# Substitutions in a minibinder against bacterial phosphoglycerate mutase

An arginine projects from a strand of bacterial phosphoglycerate mutase, offering a binder both a positive tip for pairing and a hydrocarbon stem for packing. The starting design, a 69-residue minibinder, lays two helices across this part of the target and the neighboring loops.

Target sequence: MRRLILLRHTKADPAAAGISDHARPLNVRGAAAADLIGAYMARHHLIPDAVVCSTAQRTRDTWAHVAHQLGDPPAATFERRVYEAPAERLLATVRPVPDEAHAVLMVGHNPGLQELATALIATGDVEERERLREKLPTGGLIVIDFAVDAWTDVHPRSGRLDRFVTPKSLEDDTV

Starting binder: SEDEELAAELAFTEESLAFQRKVLEDADNLTPEERKETKRLIEKLERRLERLREREERRRRGRGGRRRR

All structures and outcomes here are predictions, with no measured affinities behind them. Each trial modifies the current lead, which is initially the starting binder.

## Trial 1: Gln20→Arg and Leu41→Ile

Binder Gln20, on helix 1, hydrogen-bonds to the backbone of target Arg157, while Leu41, on helix 2, rests against target Ser158. The calculation strongly disfavors the pair. No reliable pose emerges; repulsion between arginines or a poorly fitting branched isoleucine could be responsible.

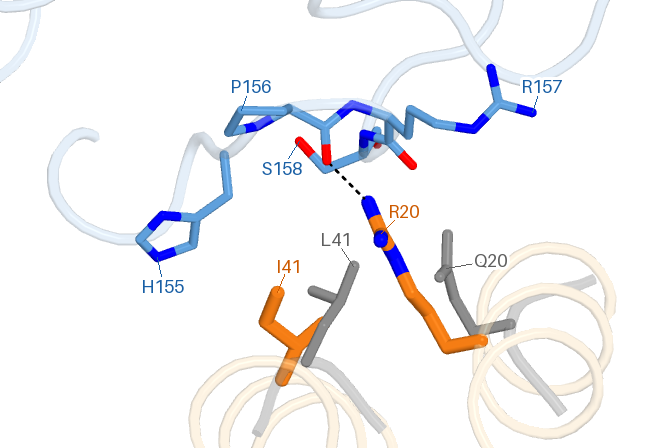
Gln20→Arg and Leu41→Ile near target Arg157 and Ser158, with old side chains gray, new ones orange and target residues blue. The close-ups each come from a single predicted structure, whose polar contacts are dashed; some don't hold up in repeat predictions, and the text doesn't count them.

## Trial 2: Phe12→Ser and Glu15→Trp

On helix 1, Phe12 occupies a patch formed by target Met1, Asp145, Phe146, Ala147 and Arg160, and Glu15 forms a salt bridge with that arginine. These substitutions are predicted to destabilize the complex greatly. The binder's placement becomes uncertain, plausibly because nonpolar packing and a charge pair disappear together.

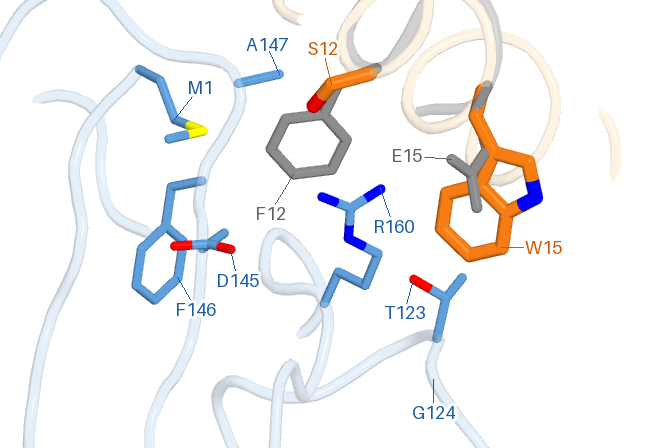
Phe12→Ser and Glu15→Trp, laid onto the earlier pose, near target Met1, Phe146 and Arg160.

## Trial 3: Phe19→Trp and Leu30→Trp

Phe19 of helix 1 lies against target Ala122 and Thr123, and Leu30, in a binder loop, grazes target Arg157. The variant is heavily disfavored and has no dependable pose. Tryptophan may be too bulky at position 19, though the loop substitution could also contribute.

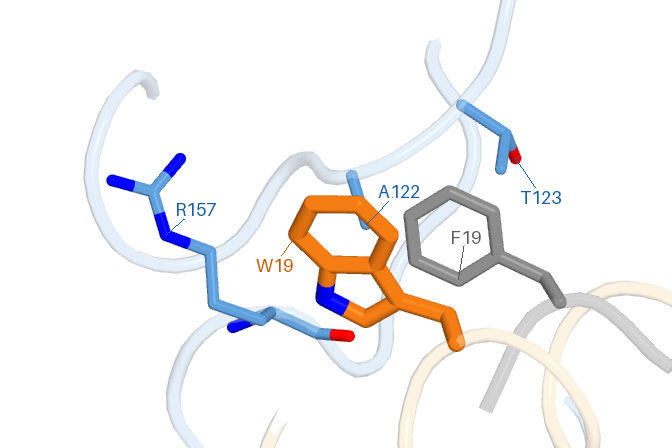
Phe19→Trp beside target Ala122, Thr123 and Arg157.

## Trial 4: Phe12→Leu and Arg40→Leu

Phe12 sits in the patch around target Phe146, whereas Arg40 on helix 2 has no persistent target partner. The calculation favors this pair, which becomes the current lead.

Leu12 keeps the same neighbors. Binder Glu15 gains packing and a hydrogen bond with target Thr123, and binder Phe19 reaches target Arg157, although Leu41 loosens from target Ser158. The smaller leucine may let helix 1 settle better, but its effect cannot be separated from that of Leu40, which still makes no lasting target contact.

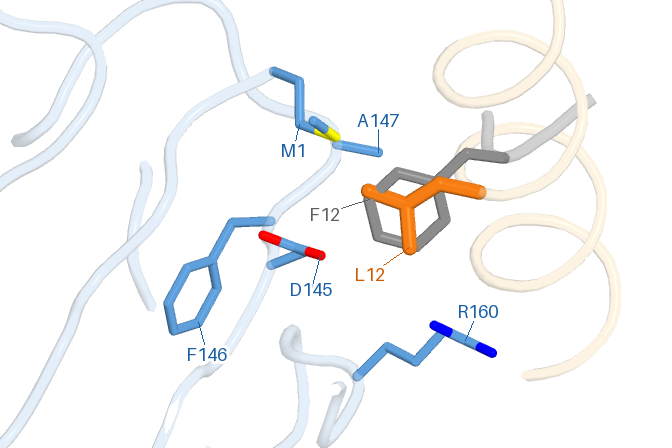
Phe12→Leu among target Met1, Asp145, Phe146, Ala147 and Arg160.

## Trial 5: Glu15→Thr and Arg48→Ile

Glu15 engages target Thr123 and Arg160. On helix 2, Arg48 leans on target Ala147 and pairs with Asp149. A large destabilization is predicted, with no trustworthy pose. Removing a salt bridge from each helix is a likely cause.

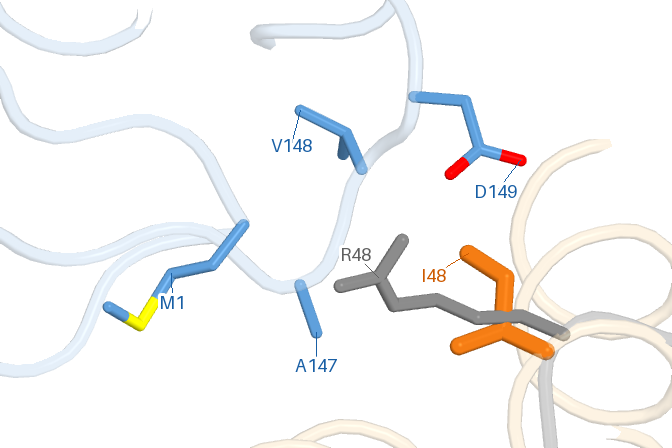
Arg48→Ile near target Ala147, Val148 and Asp149.

## Trial 6: Lys44→Val

Lys44 on helix 2 lies along target Asp153 and forms a salt bridge with it. Valine is disfavored by the calculation. It still touches Asp153 but cannot pair with its charge, and binder Glu15 loses its hydrogen bond to target Thr123. Such losses apparently outweigh new packing by binder Leu41 and Leu45.

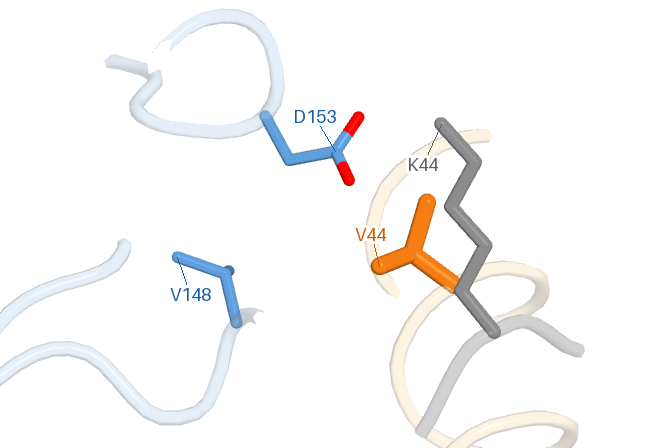
Lys44→Val beside target Val148 and Asp153.

## Trial 7: Ser16→Leu and Phe19→Leu

Ser16 on helix 1 brushes target Ala147 and Ser158, while Phe19 covers target Ala122, Thr123 and Arg157. The pair is predicted to destabilize the complex severely, leaving the binder without a clear placement. Leucine might crowd the space around position 16, or fail to replace the ring's broad surface at 19.

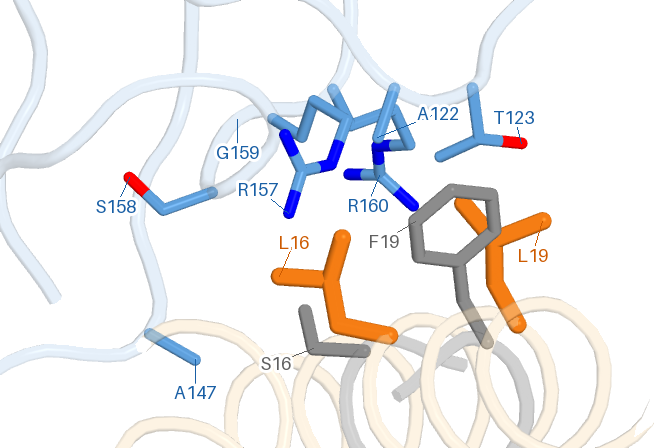
Ser16→Leu and Phe19→Leu near target Ala122, Thr123, Ala147 and Ser158.

## Trial 8: Glu15→Lys

The carboxylate of Glu15 links target Thr123 and Arg160. Reversing its charge is strongly disfavored. No reliable pose remains, probably because lysine replaces an attraction to Arg160 with repulsion. Here position 15 alone accounts for the result.

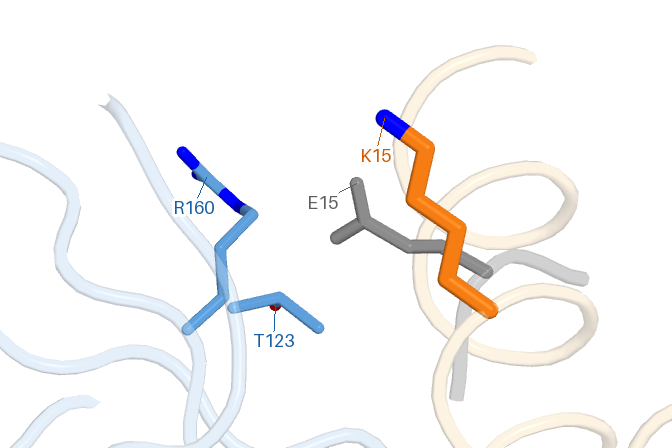
Glu15→Lys beside target Thr123 and Arg160.

## Trial 9: Leu41→Phe

In the current lead, Leu41 only skims target Ser158. Phenylalanine is predicted to stabilize the complex greatly and is carried forward.

The ring packs against target Val148, His155 and Ser158. Binder Glu37 and Leu45 gain packing on target His155 and Ala147 respectively, while binder Phe19 slips off target Arg157. The larger, flat side chain seems to fill space that leucine leaves open, seating helix 2 against the target loop.

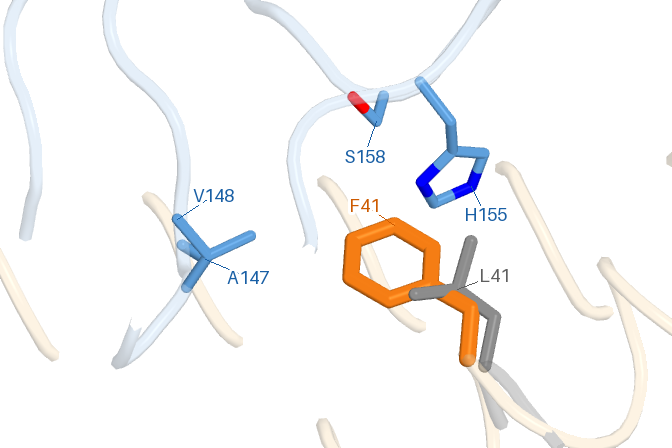
Leu41→Phe among target Ala147, Val148, His155 and Ser158.

## Trial 10: Glu37→Asp and Phe41→Tyr

Glu37 on helix 2 touches target His155, as does Phe41, which also meets target Val148 and Ser158. The calculation disfavors the combination. Asp37 has no stable target contact, Tyr41 loses Val148, and binder Lys44 and Leu45 lose packing. Aspartate may be too short, and the tyrosine hydroxyl may displace the ring.

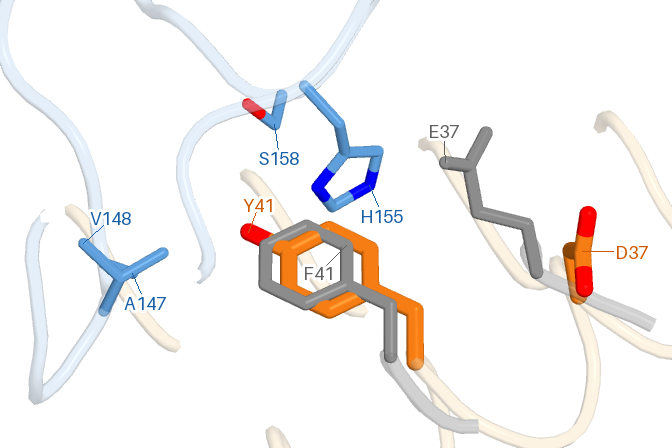
Glu37→Asp and Phe41→Tyr near target Val148, His155 and Ser158.

## Trial 11: Leu12→Trp and Glu15→Ser

Leu12 fills the patch around target Phe146, next to where Glu15 holds target Thr123 and Arg160. The predicted destabilization is large, and the pose is unresolved. Losing the acid could be enough, although tryptophan may also overfill the patch.

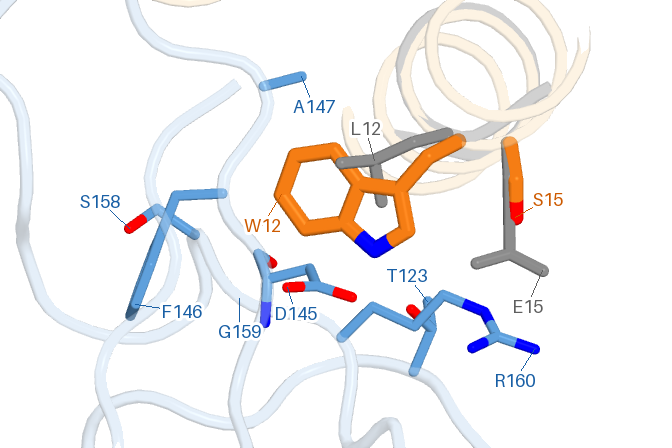
Leu12→Trp and Glu15→Ser, laid onto the earlier pose, near target Thr123, Phe146 and Arg160.

## Trial 12: Val23→Leu and Glu37→Gln

Val23 on helix 1 scarcely reaches target Arg157, and Glu37 rests on target His155. Together the substitutions are predicted to stabilize the complex, and both join the current lead.

Leu23 now packs against Arg157, and Gln37 keeps the His155 contact. Binder Glu9 loses a hydrogen bond to the backbone of target Met1, and binder Leu45 leaves target Ala147. Leucine's extra reach is a plausible benefit, but neutralizing position 37 may matter too.

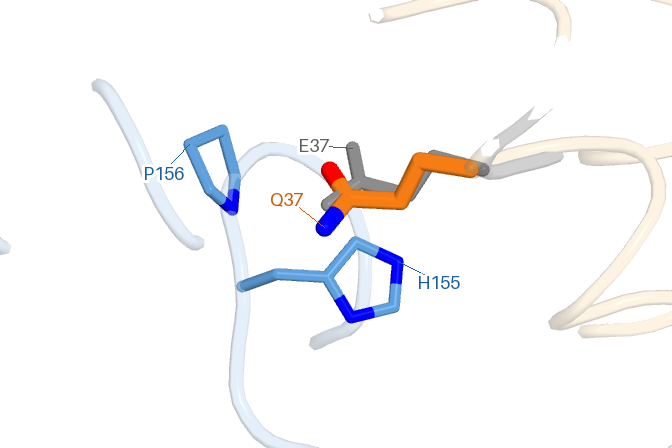
Glu37→Gln beside target His155 and Pro156.

## Trial 13: Glu9→Leu and Glu15→Asp

Glu9 on helix 1 contacts target Met1, while Glu15 spans target Thr123 and Arg160. This variant is disfavored. Leu9 still meets Met1, and Asp15 preserves the salt bridge but gives up both packing and hydrogen bonding with Thr123. The shorter acid apparently cannot serve both partners, though Leu9 may share the cost.

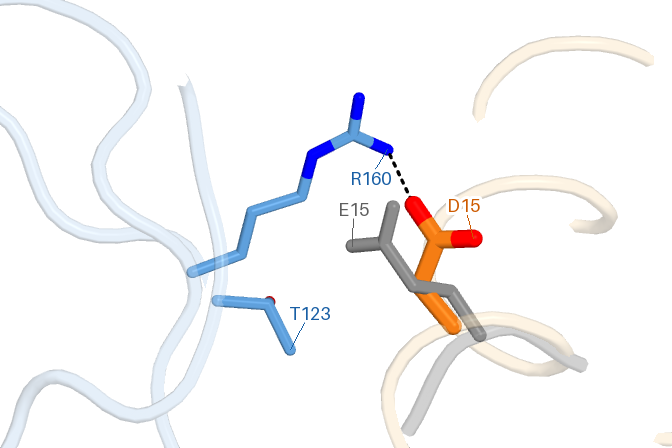
Glu15→Asp beside target Thr123 and Arg160.

## Trial 14: Leu30→Phe and Arg48→Lys

Leu30 now has no consistent target contact, and Arg48 engages target Ala147 and Asp149. The pair is predicted to destabilize the complex. Lys48 retains the packing and salt bridge, and Phe30 just grazes target Arg157. Binder Glu9 regains its hydrogen bond to target Met1 but sits near the like charge of Asp149. That repulsion may contribute; the contacts otherwise explain little.

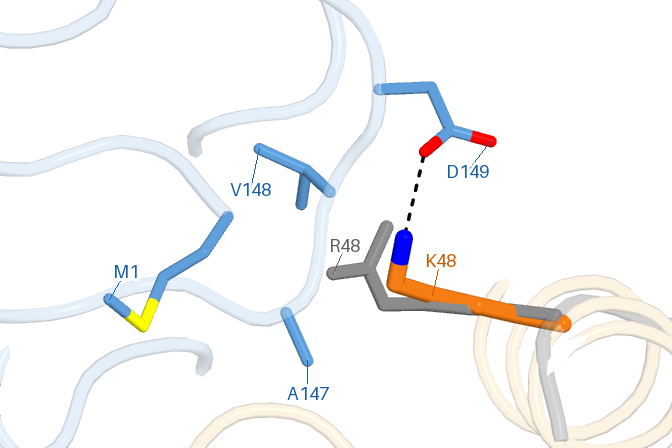
Arg48→Lys near target Met1, Ala147 and Asp149.

## Trial 15: Asp26→Asn

Asp26 on helix 1 has no regular partner on the target. Predicted stability is essentially unchanged, so the current lead stays. Asn26 likewise finds no partner, suggesting that this charge matters little.

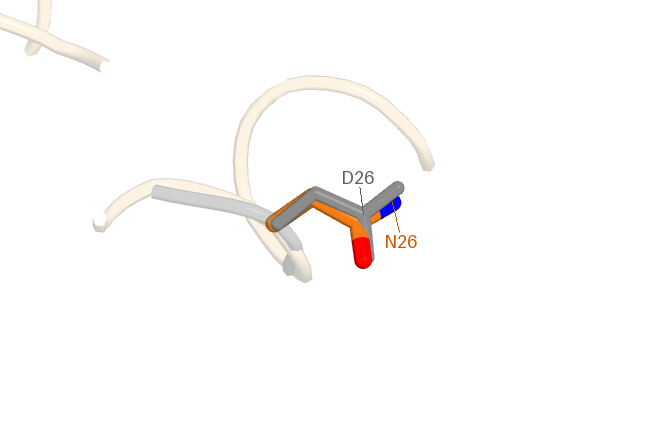
Asp26→Asn, with no target residue close enough to draw.

## Trial 16: Phe19→Tyr

Phe19 lies over target Ala122 and Thr123. The calculation disfavors tyrosine. Its ring keeps both neighbors, so the contacts offer no explanation, though partly burying a hydroxyl could carry a cost.

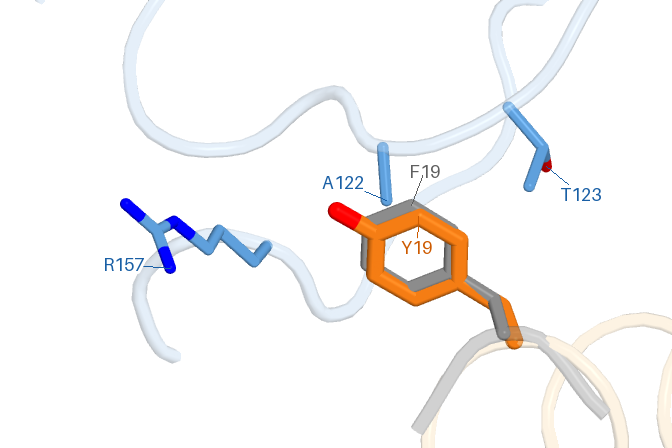
Phe19→Tyr near target Ala122, Thr123 and Arg157.

## The resulting design

The best design comes from trial 12 and carries Phe12→Leu, Val23→Leu, Glu37→Gln, Arg40→Leu and Leu41→Phe. The calculation strongly favors it over the start and models its interface with confidence.

Final binder: SEDEELAAELALTEESLAFQRKLLEDADNLTPEERKQTKLFIEKLERRLERLREREERRRRGRGGRRRR

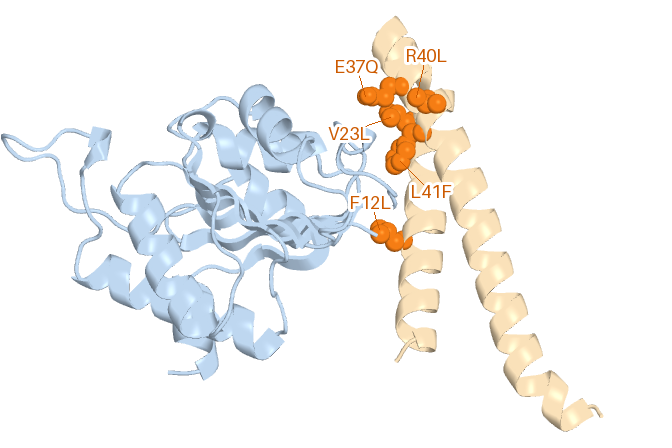
The whole final complex, with the target pale blue, the binder pale orange and side chains that differ from the start as orange spheres.

## What this target wants from a binder

On helix 1, the predictions favor glutamate at 15, long enough to reach both target Arg160 and Thr123. Nonpolar residues flank it: leucine at 12 on the target's Phe146 patch, and phenylalanine at 19 over Ala122 and Thr123. Binder Gln20 and Leu23 engage target Arg157. Support for both leucines comes only from paired substitutions.

On helix 2, the clearest preference is phenylalanine at 41, against target Val148, His155 and Ser158. Glutamine or glutamate at 37 reaches His155, while binder Lys44 pairs with target Asp153, and binder Arg48 and Arg51 with target Asp149.

The predictions argue against reversing the charge at 15, replacing Lys44 with valine, or adding a hydroxyl at 19. Paired trials also caution, less directly, against tryptophan at 12 or 19, serine at 12, bulk at 16, shorter side chains at 15 or 37, tyrosine at 41, and replacing Gln20 or Arg48.